Minibinder design against a Gimesia sigma factor

The binder covered a mostly helical surface of a sigma-70 family RNA polymerase sigma factor from Gimesia. This surface combined hydrophobic side chains near the target's N-terminus with an aromatic patch bordered by charged and polar residues. All structures were computer models, and every effect on binding was predicted from them, not measured.

Target sequence, possibly a single domain: MSVSVRLLISQFTTIGDGMNDESEIPLSDDEFLELIQKCQAGDPMAGEEFFRRYNPHLKRCIRRYLTSPALRVIYDSNDIMNSVLRRFWGRKEDITFSNFLEFQAYMSQIVQNRIKQANIKLCNELSARRKLNGAGDELRDISENELAQELIIRVRENLTEEEWKLFEEVKLKNKSFVEIAAKSEVGEDAIRKRFNKIYEKIKIRVGVDDLL

Starting binder, 67 residues: MTLEEAARAYYREKGGPENFFAVYFYVYQYLKEEEGIPDSEASEKAFSFARFYAEAYKEEEEKRKNQ

Predicted complex (target, then binder):
Amino acid sequence: MSVSVRLLISQFTTIGDGMNDESEIPLSDDEFLELIQKCQAGDPMAGEEFFRRYNPHLKRCIRRYLTSPALRVIYDSNDIMNSVLRRFWGRKEDITFSNFLEFQAYMSQIVQNRIKQANIKLCNELSARRKLNGAGDELRDISENELAQELIIRVRENLTEEEWKLFEEVKLKNKSFVEIAAKSEVGEDAIRKRFNKIYEKIKIRVGVDDLL
Amino acid sequence: MTLEEAARAYYREKGGPENFFAVYFYVYQYLKEEEGIPDSEASEKAFSFARFYAEAYKEEEEKRKNQ
């Protein structure tokens, strides 16, 4: 069954379907509570309405707090958004809210906590690595530049020379897949697939697991 | 086949309703990992796919209630 589903998805064309409809009509508190209850019950139309109404708010919140250049080396805004949504909708316990503002504050706290924990975990891994290499115990708050530098080093340690060259061109030199393909013997689609495999490997080996 | 046609075929294969977020996350990951689609495009397409899936569910629920 899942194999036939993969084949169905792989067969559709890449028609740009930017019909992500944002709703700006506020819900009353009772309507909001009902919407959340329907989502918790698994109603697909309620899930669509929730995602449509609140996705832009979540993305703005993420952009406000995901200011670290270091985290941007490893993650993009949709990675964070999907991690937050998985944590919220993957809970076994239903959470009740009195109104939309209380819900928004809760979601904002999840976003802030995820970003904070990602920074702390990466800093702790750096601290543990420095300690194993005989560095002193004078670790202090790691600056954004120091964290980014250490993450780039860790990325390089997890890649072959060929993989590193591609990562560097895409993430550090901001070259497009078209530009890279124009200077190689392989097509743009092959370059894109190679980069995506590298990027997912990096998120597993260098990123924080509970964001995925 | 169009994105809508694929989503409606997926609904028929699945045999019933599925959580909107599960459909979204599955397609989003598939587009990024298997097709190499850039992140923002994968997110937009996955959302549209899940929306068409939800519409198929709504239509089938309306038919069931009118029988």
């Amino acid at each position: 069954m899942s194999v036939s589903v993969r084949l169905l998805i792989s067969q559709f064309t890449t028609i740009g379907d930017g019909m992500n409809d944002e709703s700006e009509i506020p819900l009353s508190d009772d309507e909001f509570l009902e919407l959340i209850q329907k989502c918790q019950a698994g109603d697909p139309m309620a899930g669509e309405e929730f995602f449509r109404r609140y996705n832009p708010h979540l993305k703005r919140c993420i952009r406000r707090y995901l200011t670290s250049p270091a985290l941007r080396v490893i993650y993009d805004s949709n990675d964070i958004m999907n991690s937050v949504l998985r944590r919220f909708w993957g809970r076994k316990e239903d959470i009740t809210f009195s109104n939309f503002l209380e819900f928004q504050a809760y979601m904002s706290q999840i976003v802030q906590n995820r970003i904070k924990q990602a920074n702390i975990k990466l800093c702790n891994e750096l601290s543990a690595r420095r300690k194993l290499n005989g560095a002193g115990d004078e670790l202090r708050d790691i600056s954004e530049n120091e964290l980014a530098q250490e993450l780039i080093i860790r990325v390089r340690e997890n890649l072959t020379e060929e993989e590193w060259k591609l990562f560097e061109e895409v993430k550090l030199k901001n070259k497009s897949f078209v530009e890279i393909a124009a200077k190689s013997e392989v097509g743009e689609d092959a370059i894109r697939k190679r980069f995506n495999k590298i990027y997912e490997k990096i998120k597993i080996r260098v990123g924080v697991d509970d964001l995925l | 086949m169009t994105l809508e046609e694929a989503a409606r075929a997926y609904y028929r294969e699945k045999g019933g309703p599925e959580n909107f977020f599960a459909v979204y996350f599955y397609v989003y990951q598939y587009l990024k990992e298997e097709e190499g689609i850039p992140d923002s495009e994968a997110s937009e397409k996955a959302f549209s796919f899940a929306r068409f899936y939800a519409e198929a569910y709504k239509e089938e629920e309306e038919k069931r209630k009118n029988q």

1. The first variant changed binder Tyr24 to Met, Lys32 to Tyr and Glu55 to Gln, and the modelled interaction weakened. Tyr24 had rested against target Phe51, while Lys32 and Glu55 had only grazed target Glu200 and Met45, respectively. The variant could not be placed reliably. Losing the aromatic contact may have mattered, but no mutation was isolated, and the starting binder remained the working design.

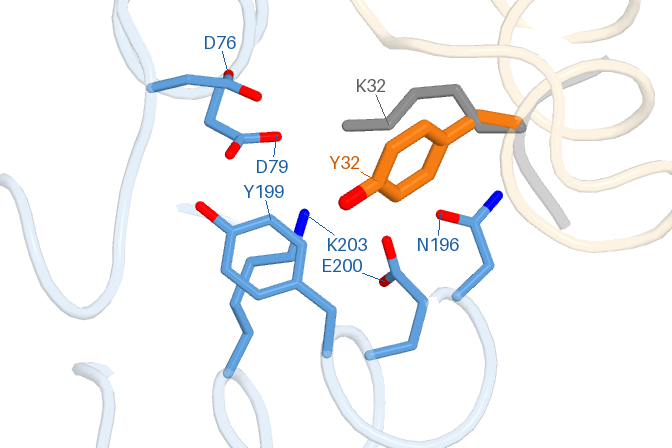
Lys32 to Tyr, overlaid on the earlier pose near target Asp79 and Glu200, with the old side chain gray, the new one orange and target residues blue. Only one of the repeated predictions is pictured each time, with dashes for its possible hydrogen bonds; the text follows the consensus of the predictions, so the two can differ.

2. Changing binder Arg51 to Tyr, in helix 3, gave a weaker modelled interaction. Arginine had lain against target Glu48, whereas the tyrosine variant had no dependable binding pose. A rigid ring may have suited this site less than a flexible polar chain. The mutation was dropped.

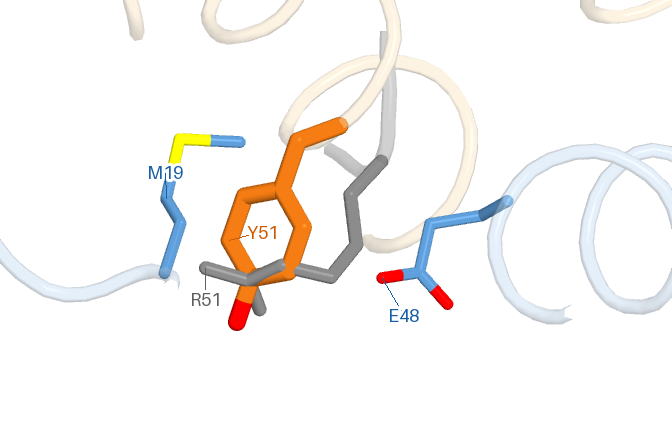
Arg51 to Tyr, with target Met19 and Glu48.

3. With binder Arg51 changed to Gln, the modelled interaction stayed about level. Glutamine kept the packing against target Glu48 and added a hydrogen bond to it, suggesting that a positive charge was not required. Elsewhere, contacts shifted around the target's N-terminal helix. The working design kept Arg51.

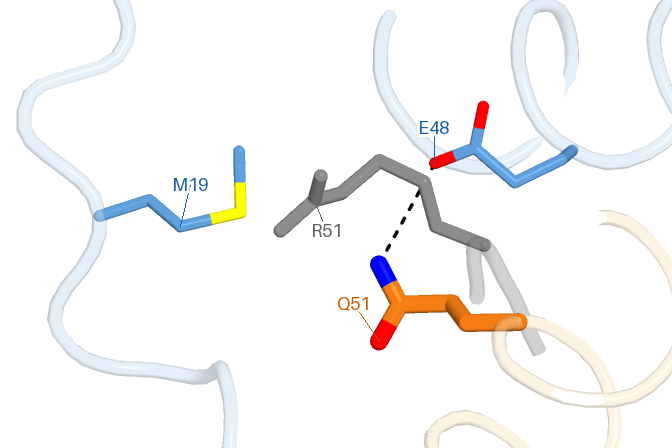
Arg51 to Gln, with target Met19 and Glu48.

4. Binder Asn19 to Pro, in the loop before helix 2, strengthened the modelled interaction. Asparagine had brushed target Cys39 and Gly42, and proline only brushed Gly42, so local contacts did not explain the gain. Proline restricts the backbone and may have steadied the approach to the helix. Binder Gln29 also gained a hydrogen bond to target Arg86, while contacts with target Val5, Leu8 and Phe12 thinned. Pro19 entered the working design.

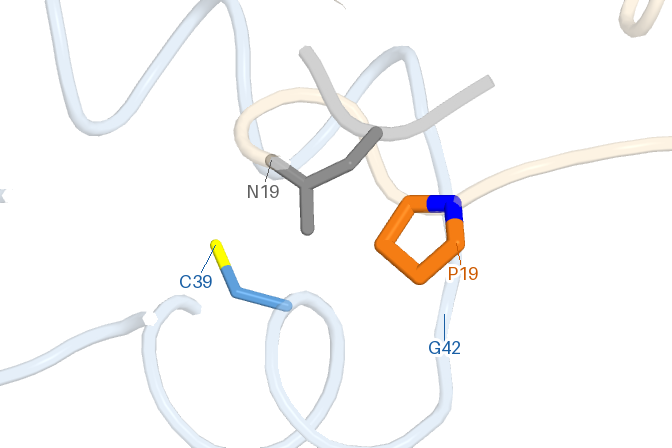
Asn19 to Pro, with target Cys39 and Gly42.

5. When binder Phe47 was changed to Tyr, the modelled interaction became stronger. Phenylalanine, in helix 3, had touched target Glu48 and Phe51. Tyrosine preserved the contact with Phe51 and hydrogen-bonded to Glu48. Its hydroxyl probably suited this boundary between an aromatic ring and a carboxylate. Tyr47 was carried forward.

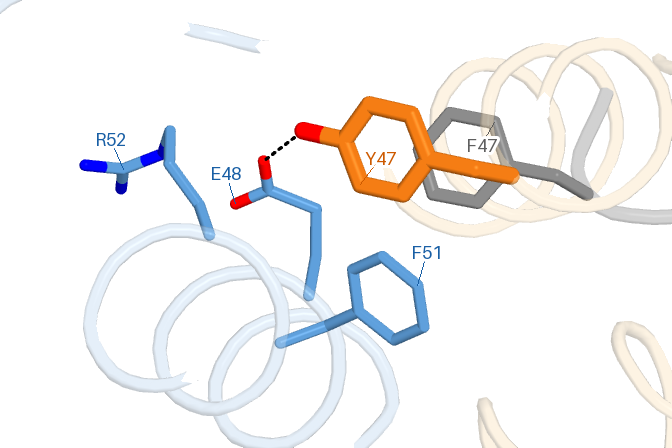
Phe47 to Tyr, with target Glu48, Phe51 and Arg52.

6. Binder Glu13 to Gln, Phe20 to Lys and Tyr24 to Ser together made the modelled interaction much weaker. Glu13 had hydrogen-bonded to target Ser2 and Ser4. Phe20 had covered target Pro44, Gly47, Glu48 and Phe51, and Tyr24 had met target Phe51 and hydrogen-bonded to Asn82. No reliable pose emerged. Removing both rings from around Phe51 was a plausible cause, though this variant could not apportion the loss. It was discarded.

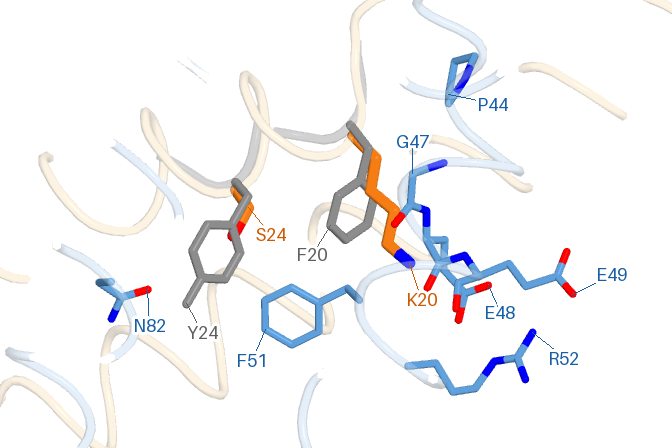
Phe20 to Lys and Tyr24 to Ser, overlaid on the earlier pose with target Pro44, Glu48, Phe51 and Asn82.

7. Changing binder Tyr26 to Lys left the modelled interaction essentially unchanged. Tyrosine, in helix 2, had leaned on target Met1, which lysine hardly reached, while binder Leu31 picked up target Ile9. The ring seemed dispensable, but the working design stayed as it was.

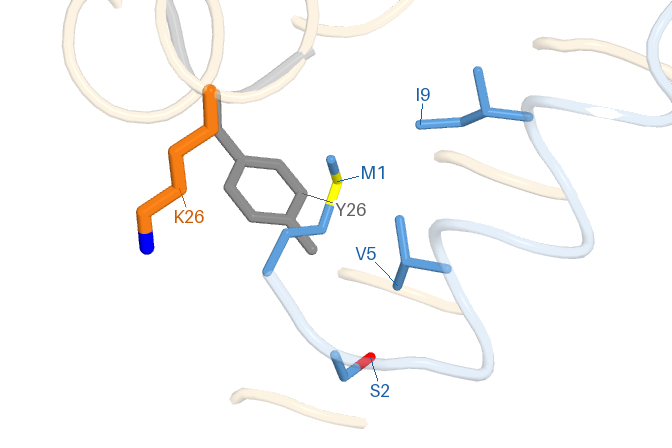
Tyr26 to Lys, with target Met1, Val5 and Ile9.

8. Binder Asp39 to Ser, at the start of helix 3, produced a stronger modelled interaction. Aspartate had placed its negative charge near target Asp79, whereas neutral serine hydrogen-bonded to that residue. Trading likely repulsion for a hydrogen bond offered a simple explanation. Binder Tyr28 also bonded to Asp79, and binder Pro19 and Phe21 reached target Trp89 and Cys39, respectively. Ser39 joined the working design.

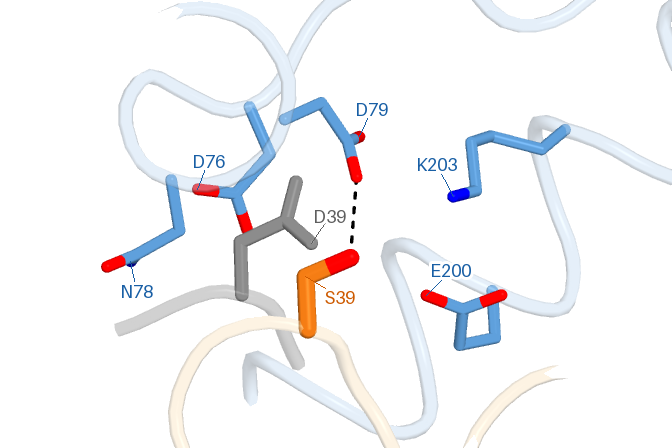
Asp39 to Ser, with target Asp76, Asn78 and Asp79.

9. Binder Ala22 to Asp, Tyr26 to Pro and Gln29 to Glu, all in helix 2, together strengthened the modelled interaction. Where alanine had scarcely reached target Trp89, aspartate lay against it and formed a hydrogen bond, presumably with the indole NH. At position 29, a hydrogen bond to target Arg86 became a salt bridge. Pro26 gave up most of tyrosine's contact with target Met1, while binder Val27 gained target Ile9. The new polar pairings were plausible contributors, but neither was tested alone. All three mutations were kept.

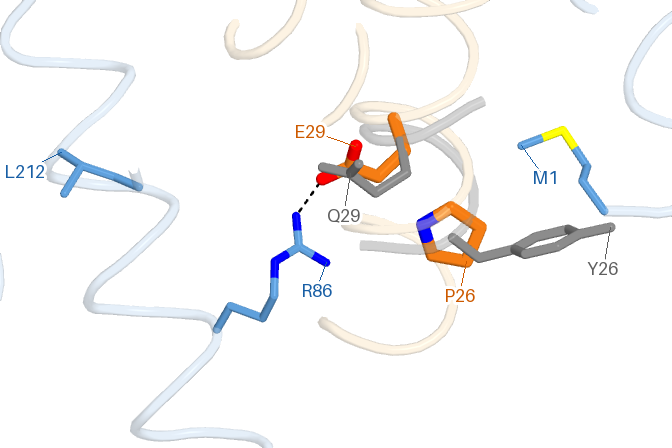
Tyr26 to Pro and Gln29 to Glu, with target Met1 and Arg86.

10. Changing binder Pro26 to Met made no appreciable difference to the modelled interaction. Both residues only skimmed target Met1, although binder Ser43 gained a hydrogen bond to target Asn82. Together with the lysine result, this suggested a tolerant, peripheral position. Pro26 stayed.

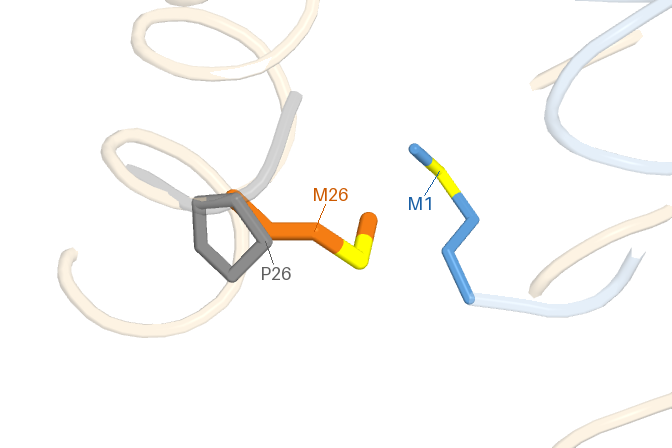
Pro26 to Met, with target Met1.

11. The modelled interaction held about steady when binder Ala9 was changed to Leu. Like alanine, the larger side chain on helix 1 made only glancing contact with target Leu8, so it apparently buried little extra surface. Binder contacts with target Thr14 and Asn196 lapsed. The mutation was not adopted.

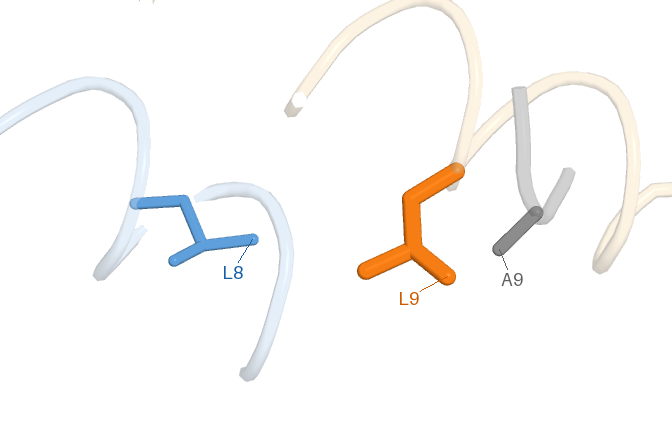
Ala9 to Leu, with target Leu8.

12. Binder Phe20 to Lys, on its own, greatly weakened the modelled interaction. The ring on helix 2 had lain across target Gly47, Glu48 and Phe51, and without it the binding pose was uncertain. Glycine leaves room for a flat ring to approach a helix closely, a fit that lysine probably could not reproduce despite the nearby acid. This mutation alone might have accounted for the loss in variant 6. Phe20 was retained.

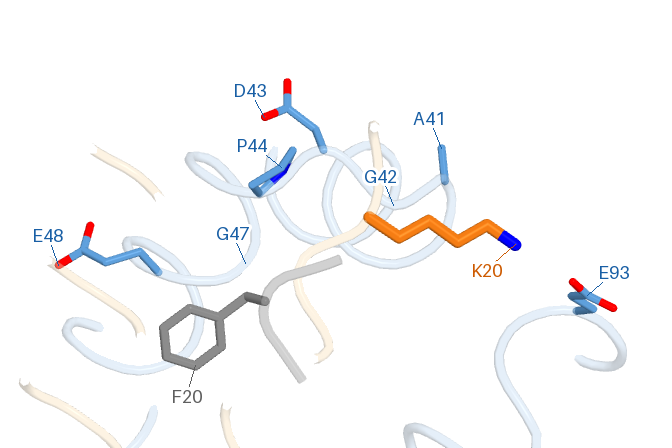
Phe20 to Lys, overlaid on the earlier pose with target Pro44, Gly47 and Glu48.

13. Combining binder Phe25 to Val, Glu34 to His and Arg51 to Leu left the modelled interaction far weaker. Val25 still touched target Leu85 and Arg86, Leu51 still touched target Glu48, and neither residue at position 34 had a consistent partner. However, binder Pro19 lost its contact with target Trp89, and binder Asp22 lost its hydrogen bond there. The smaller valine may have altered how helix 2 sat, but the contacts did not single out a cause. None of the mutations was kept.

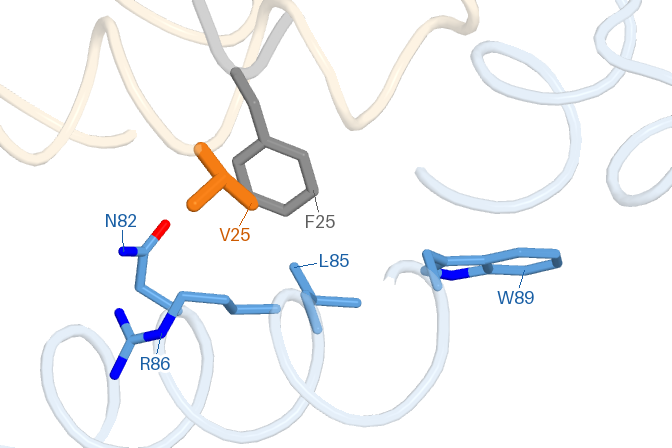
Phe25 to Val, with target Asn82, Leu85, Arg86 and Trp89.

14. After binder Phe21 was changed to Arg, the modelled interaction was weaker. Phenylalanine had nestled among target Cys39, Phe50, Phe51, Leu85 and Trp89. Arginine kept only Trp89, and the binder shifted, bringing its Glu18 and Phe20 to that tryptophan. The hydrophobic pocket probably disfavored a buried charge. The working design kept Phe21.

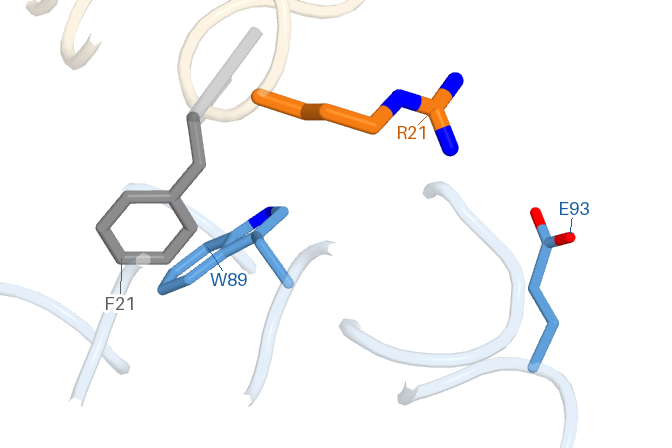
Phe21 to Arg, with the old binder overlaid on the new pose beside target Trp89 and Glu93.

15. Binder Ala6 to Tyr had little effect on the modelled interaction. Alanine had touched target Leu8, and tyrosine reached Phe12 as well. Binder Leu3 gained target Ile9, while the binder's Met1 lost target Leu8. Extra bulk on helix 1 again seemed to rearrange contacts without a net gain, and Ala6 stayed.

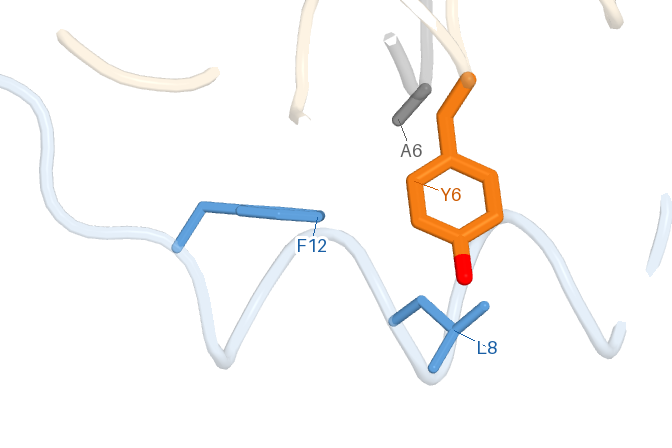
Ala6 to Tyr, with target Leu8 and Phe12.

The best design was variant 9, carrying Pro19, Asp22, Pro26, Glu29, Ser39 and Tyr47. Its modelled interaction was far stronger than the starting binder's, and its interface was predicted with confidence.

Final binder: MTLEEAARAYYREKGGPEPFFDVYFPVYEYLKEEEGIPSSEASEKAYSFARFYAEAYKEEEEKRKNQ

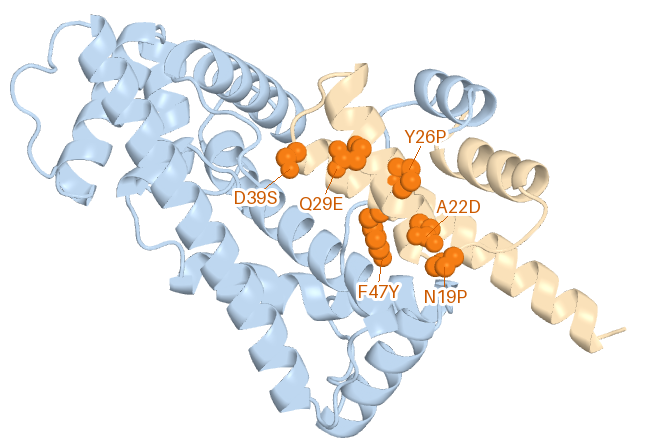
The final complex, with the target pale blue, the binder pale orange and side chains that differ from the start as orange spheres.

The predictions favored an aromatic core on binder helix 2, with Phe20 over target Gly47 and Phe51, and Phe21 in the pocket by target Phe50, Leu85 and Trp89. Binder Tyr24 and Phe25 extended this core, although they were changed only alongside other residues. Hydrophobic contacts with target Val5, Leu8, Ile9 and Phe12 persisted, but enlarging binder positions 6 or 9 brought no predicted gain.

Around the core, the models favored matched polar groups: binder Tyr47 for target Glu48, and neutral binder Ser39 for target Asp79. Binder Asp22 by target Trp89 and binder Glu29 by target Arg86 were supported only as a set with Pro26. Proline suited the binder loop at 19, while position 26 tolerated varied side chains and position 51 accepted arginine or glutamine. The predictions argued against replacing binder Phe20 or Phe21 with a positively charged residue, placing tyrosine at binder position 51, or leaving an acid at binder position 39 facing target Asp79.